Designing a minibinder against the 3-isopropylmalate dehydratase large subunit

A tyrosine on a loop, just ahead of an arginine-bearing strand, is the most distinctive residue of this site on the large subunit of Pseudomonas 3-isopropylmalate dehydratase. All structures and outcomes here come from computation, with nothing measured at the bench.

The target sequence, possibly just one domain: MRSILAVLSLLALAGCSSVPSDEVQPVPEKRLLAYQQATAHSTQLTVERDTGFLGAGCFVAFSIDRQLVARIGASESASFHVPPGTHVVGIGIDEEGDGLCSKGYLRRELAVTLAAGETGRFRILSDNRIGYDIRQLD

The starting binder, 88 residues long: MSELERIVDEEYEIVKKLGSEEVEVSIYPGEHDKLKEIRLIYDSETGKATFTFISKDGDTSQVTVNPEKFSDERIKELMLENLRDLVQ

Backbone model:
Amino acid sequence: MRSILAVLSLLALAGCSSVPSDEVQPVPEKRLLAYQQATAHSTQLTVERDTGFLGAGCFVAFSIDRQLVARIGASESASFHVPPGTHVVGIGIDEEGDGLCSKGYLRRELAVTLAAGETGRFRILSDNRIGYDIRQLD
Amino acid sequence: MSELERIVDEEYEIVKKLGSEEVEVSIYPGEHDKLKEIRLIYDSETGKATFTFISKDGDTSQVTVNPEKFSDERIKELMLENLRDLVQ
């Protein structure tokens, strides 16, 4: 009986978290709002959102330098062409979302430096302890 | 100088005095009517500092930055913009 209870406690402590998607789809063009044109000196910034579980029906707003540049769904990815140098990437509430998708408060930001020729790679994830987060990948 | 600007200046000076070790610090600016807590976590393995701002309503705003790659003024600007958005 104690062994069974210990196993159940460990499962509860793991919580529910998102996982990377095996089958990402591109964010449709109508939800890509800026930075879609390469320039002679631009570098690439990519973002992928984990597969969903609870709340997967909402988009997450993705910003570069506090400008909304995409509305990203679960298991979606997008690429952007930005100048090299310092940028702030961030996630927020989808203010145009339906129902509860446009409600609440979310702001998570990363201040990063991207060298010329470097691809900045980012992941949007969620779990029941921290909510949504954004992290830089190697 | 606004109230939020002063809070940022004071809290950043505390953070600088702590900032070379792996630390978690919570600071409670009790005079602000909407801001409950400023939390710092410094990860010495990545060299990144995470500032978490927590309102009395329970909302959180967060910014992560490598303080060796950004000036003090730029970091304070990021903190201030997160605070203004949180407590508006």

That tyrosine is target Y105. The binder's fourth strand pairs with the target strand that follows it, from R107 to A111, while the binder's second helix faces target R66, Y105 and R107. Each variant puts replacements into the baseline, meaning the best binder so far.

We begin with V63L/K69M/L86H. On the fourth strand V63 rests against target E109, loop residue K69 grazes target T113, and helix residue L86 leans on Y105. Per the model, this set probably impairs recognition severely, so it is dropped. H86 hydrogen bonds to Y105, but L63 hardly reaches E109, and binder T60 and S61 lose their target contacts. Leucine may fit the paired strand less well than beta-branched valine, though it is not tested alone.

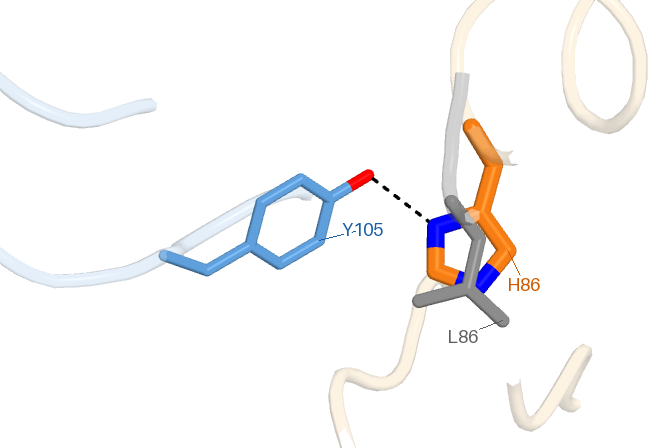
L86H beside target Y105, with the old side chain gray, the new one orange and the target blue. These views use one predicted model apiece and draw its polar contacts as dashes; the discussion ignores those that don't recur across predictions.

In L18A/S44P/T60E, only strand residue T60 starts at the interface, hydrogen bonding to target R108. If we introduce these replacements, we should see tighter predicted binding, and they become the baseline. E60 trades the hydrogen bonds for a salt bridge with R108. An acid suits that arginine, but the credit could also belong to A18 or P44, away from the target.

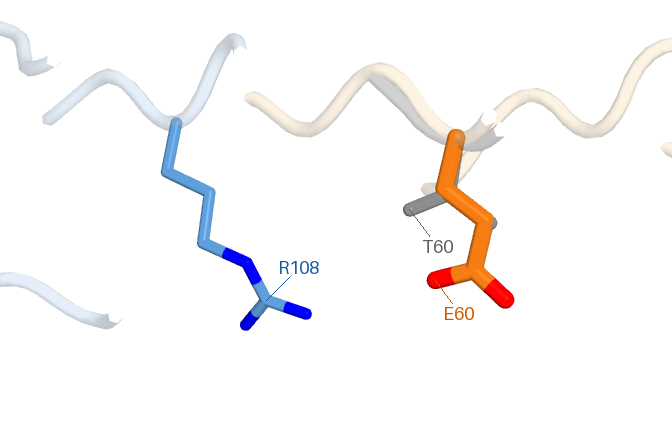
T60E beside target R108.

E11F/V23P alters a first-helix and a loop position, neither in steady contact with the target. In this variant, predicted recognition about equals the baseline's, and the pair is not kept. The new residues stay clear of the target too.

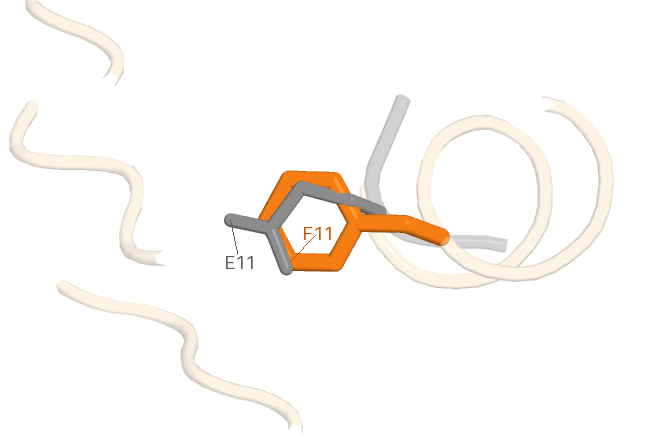
E11F, with no target residue close enough to draw.

Next is F70L/R74V/L78F. Loop residue F70 covers target T86, A111 and V112; on the second helix, R74 brushes target V88, and L78 brushes R66, V88 and A111. Against the baseline, the prediction comes out far worse. L70 holds only T86, V74 makes no steady contact, and binder V63 loses E109, while F78 presses on the residues L78 only brushed. Lost cover over A111 from position 70, or crowding at 78, may be responsible.

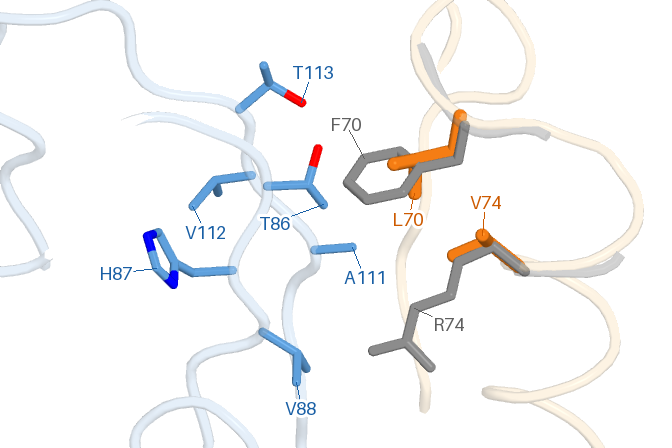
F70L and R74V with target T86, H87, V88, A111, V112 and T113.

E60L/N66D/E81M removes the salt bridges from binder E60 to target R108 and from helix residue E81 to target R66; binder N66 has no steady contact. We'd expect binding on par with the baseline, which stays. L60 makes backbone hydrogen bonds with target Y105 and R107 and lies against L106 and R108. M81 still touches R66, and binder D85 takes over that salt bridge, although some contacts with Y105 and R107 go. Neither original bridge seems indispensable when other contacts compensate.

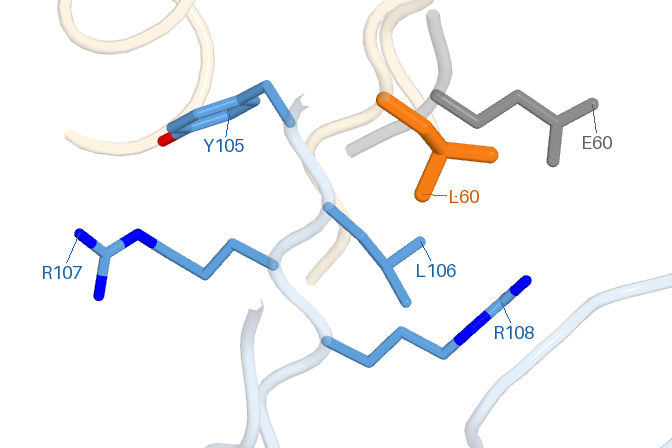
E60L with target Y105, L106, R107 and R108.

E81Q/N82K changes the R66 partner and its helix neighbor N82, which hydrogen bonds to target R107 and E109. In this model, the pair appears to leave the binder far worse at binding, and it is discarded. The binder can no longer be placed reliably. Since methionine is tolerated at 81, the likelier culprit is a long, positive lysine beside R107.

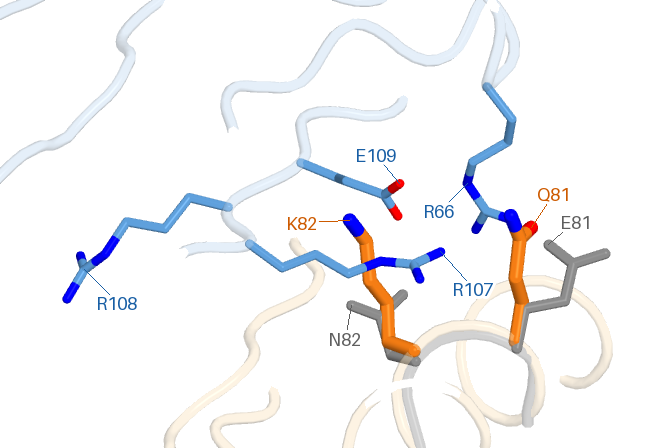
N82K and E81Q laid onto the earlier design's pose, with target R66, R107, R108 and E109.

S2D/T52I touches the binder's N-terminus and third strand, both off the interface. Per the model, it probably leaves recognition intact, and the baseline stands. Neither new residue contacts the target, and binder Q62 gives up a hydrogen bond to R108 at no evident cost.

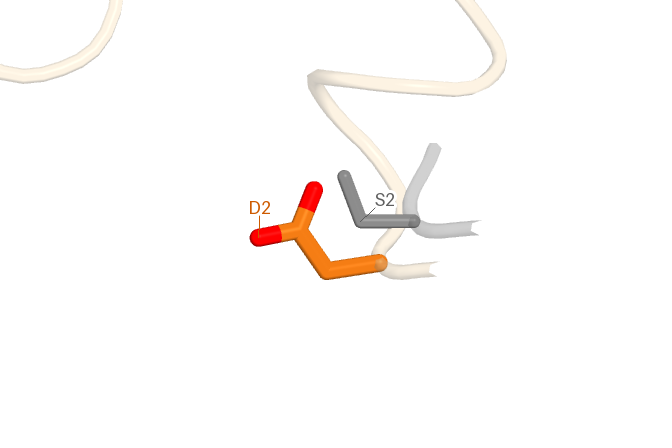
S2D, with no target residue in range.

In K48R/F70I, third-strand K48 skims target Q136, while F70 covers the T86, A111 and V112 patch. With these replacements, we should see steady predicted binding, so neither is adopted. R48 hydrogen bonds to Q136 and forms a salt bridge with target D138. I70 keeps T86 and A111 but not V112, and binder V65 loses A111. Gains and losses may cancel.

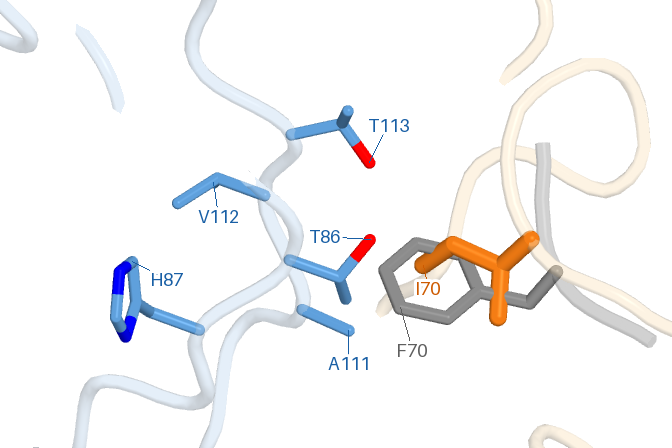
F70I with target T86, H87, A111, V112 and T113.

E60H/F70P replaces both the R108 partner and the ring over that patch. In this variant, predicted recognition is far poorer than the baseline's, with no trustworthy placement on the target. Proline could distort the loop and cover too little surface, though histidine may share the blame.

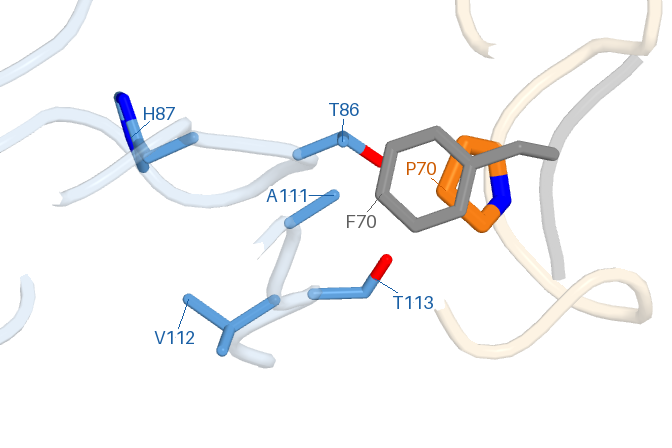
F70P with target T86, H87, A111, V112 and T113.

I14K/V23P changes first-helix and loop residues that have no steady target contact. The prediction comes out better than the baseline, and both are carried forward. Neither new residue reaches the target. Binder D85 gains contact with Y105, N82 loses its hydrogen bond to R107, and E60 now only skims the target. These shifts do not explain the gain.

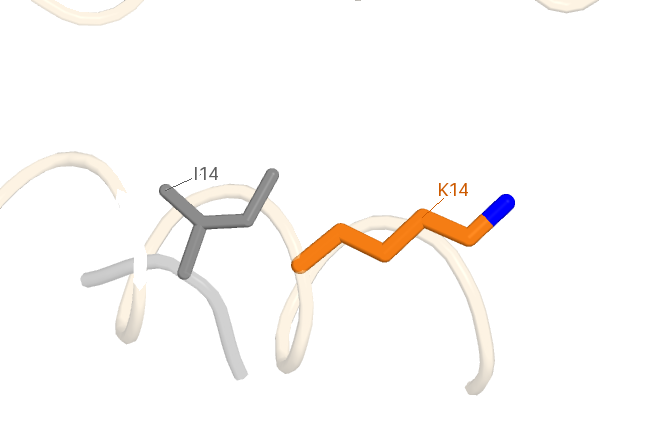
I14K, with the old binder laid onto the new pose and no target residue near enough to draw.

With E60R/V63H/F70I, the old residues are E60, lightly touching target Y105, R107 and R108, V63 against E109, and F70 on its patch. We'd expect much weaker binding than the baseline's, so the set is dropped. No dependable complex emerges. I70 is tolerated alongside R48, so suspicion falls on an arginine facing arginines, or on a bulky polar ring at 63.

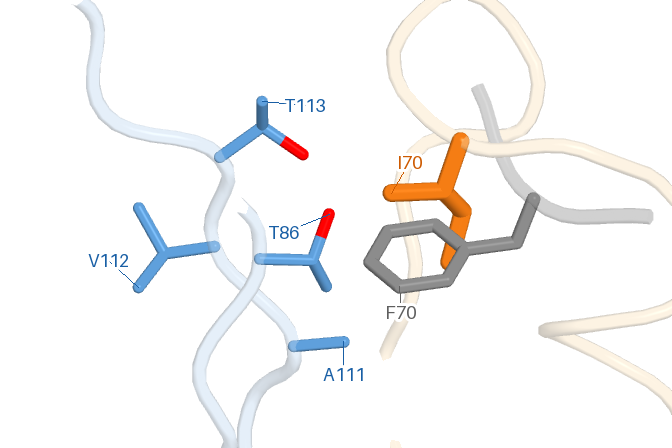
F70I with target T86, A111, V112 and T113.

K48E/E60H/V65H replaces the light contacts of K48 with Q136 and of E60 around R108, plus strand residue V65, which sits on target A111. In this model, it appears to leave the binder far worse at binding, and is also dropped. E48 has no steady contact, H60 loses R108, and H65 only grazes A111. An acid near target D138 and a polar ring over alanine are both plausible liabilities.

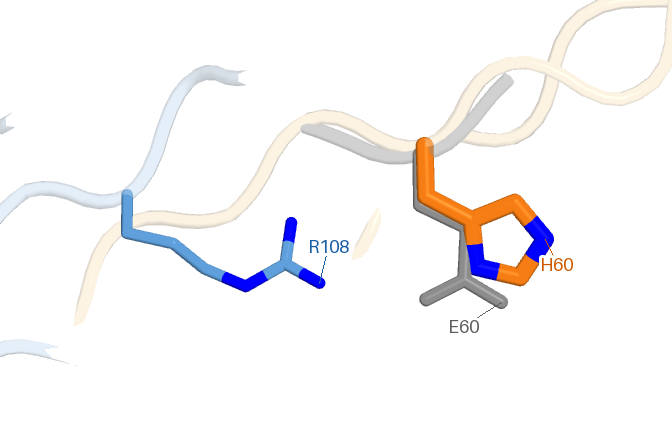
E60H beside target R108.

K48L/V63Q/E81K changes the binder residues facing target Q136, E109 and R66, respectively. Per the model, it probably impairs recognition badly, and the baseline stays. The binder's position becomes uncertain. K81 would put a positive charge against R66, and Q63 removes the strand's valine, so either could contribute.

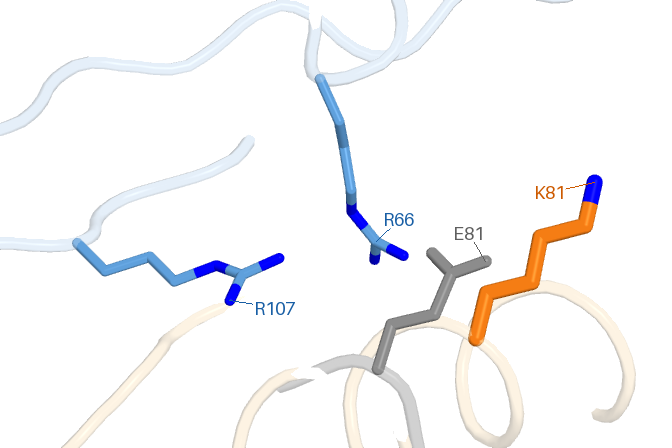
E81K with target R66 and R107.

S2D/E31Q involves loop residues away from the interface. If we introduce it, predicted binding holds steady, and it is not kept. Both positions remain out of contact, and binder D85 stops resting against Y105 without apparent penalty.

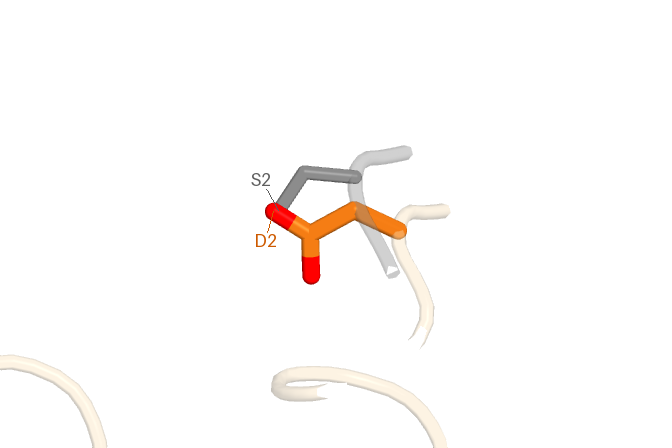
S2D, with no target residue close enough to show.

F70Y/L78W enlarges F70, on its patch, and L78, which brushes target V88 and A111. In this variant, predicted recognition is poorer than the baseline's, so it is set aside. Y70 hydrogen bonds to target T113 but loses V112, W78 lies against target T86, V88 and A111, and binder D85 eases off Y105. The larger rings may be crowding the same surface.

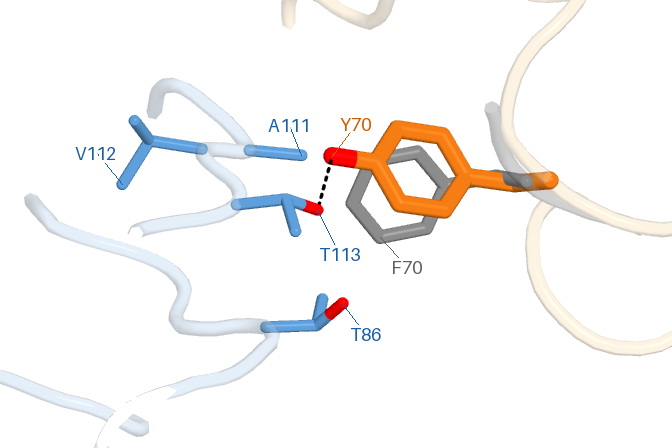
F70Y with target T86, A111, V112 and T113.

E5V/E81D pairs a non-contacting first-helix position with the partner of target R66. The prediction comes out about equivalent, leaving the baseline unchanged. D81 keeps the salt bridge and adds a backbone hydrogen bond with R107, so the shorter acid seems to serve equally well.

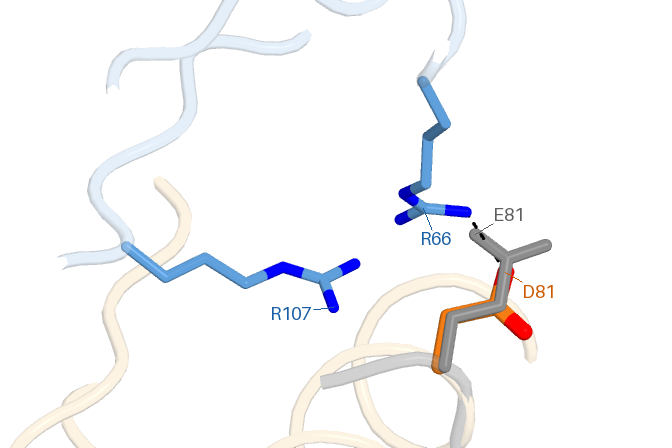
E81D with target R66 and R107.

In T64V/N82K, strand residue T64 pairs its backbone with target E109 and A111 and touches L110, while N82 hydrogen bonds to E109. We'd expect far weaker binding than the baseline's, and the pair is rejected. No reliable arrangement is found. Valine can still make backbone hydrogen bonds, so K82, shared with an earlier large drop, is the stronger suspect.

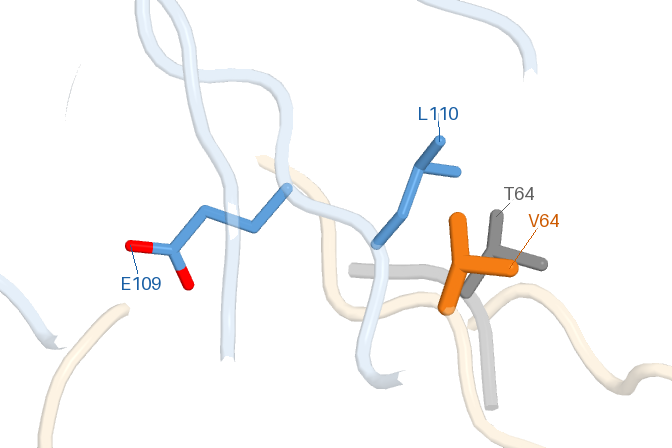
T64V laid onto the earlier design's pose, with target E109 and L110.

E11F/T52I combines first-helix and third-strand replacements seen before, at positions without steady target contact. In this model, it appears to leave the binder better at binding, and it becomes the baseline. Neither touches the target, but binder S61 now rests against R107. An indirect effect through the fold is possible, though the contacts do not settle it.

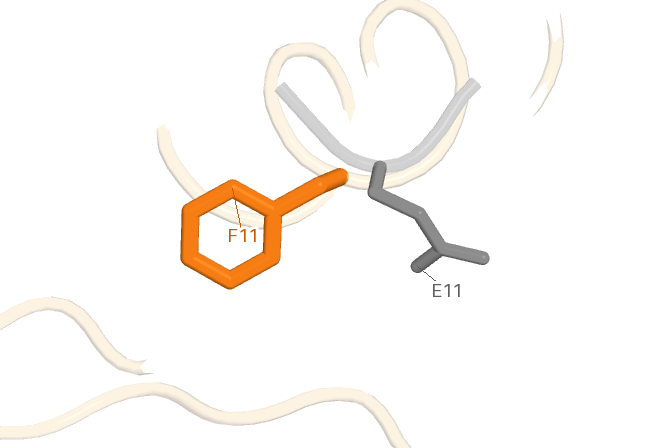
E11F, with no target residue near enough to show.

S61V/V63M/E81D changes strand residue S61, against target Y105 and R107, along with V63 on E109 and E81 on R66. Per the model, it probably impairs recognition greatly, so it is not kept. V61 and D81 preserve their contacts, M63 only skims E109, and binder N82 swaps close contact with R107 for a hydrogen bond. Position 63 again looks sensitive, although V61 is not cleared.

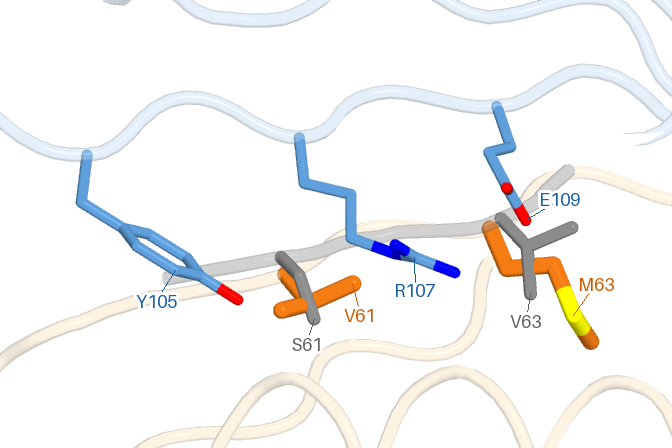
S61V and V63M with target Y105, R107 and E109.

The best design carries E11F/I14K/L18A/V23P/S44P/T52I/T60E. It is predicted to bind far better than the start, with a confidently modelled interface: MSELERIVDEFYEKVKKAGSEEPEVSIYPGEHDKLKEIRLIYDPETGKATFIFISKDGDESQVTVNPEKFSDERIKELMLENLRDLVQ

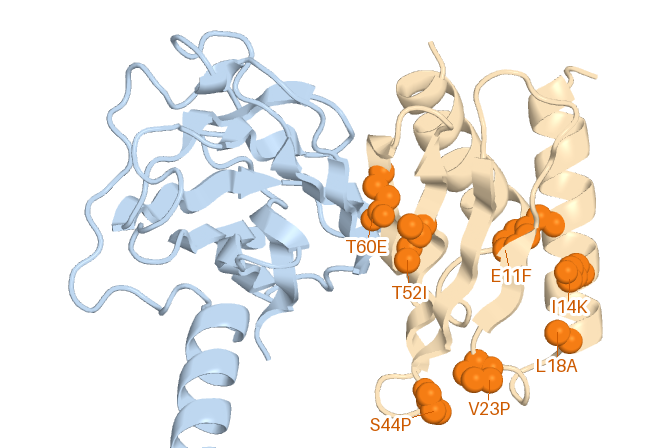
The final complex, target pale blue and binder pale orange, with side chains that differ from the start as orange spheres.

The predictions favor a binder strand that pairs with target R107 to A111 through the backbones of Q62 and T64, with compact valines at 63 and 65. Every variant replacing V63 fares far worse, though always with other replacements. Binder D59, S61, D85 and L86 surround target Y105, with D85 also forming a salt bridge to R107. Position 70 suits a hydrophobic side chain reaching target T86 and A111, preferably the original phenylalanine. Position 81 takes either acid opposite R66, and 82 favors its small, polar asparagine.

The predictions argue against positive residues at binder 60, 81 and 82, near the target's arginines, and against histidine at 60, 63 or 65, proline at 70 and large rings at 78, with all of these warnings drawn from combined replacements. Most of the retained replacements never touch the target, so the supporting fold deserves attention too.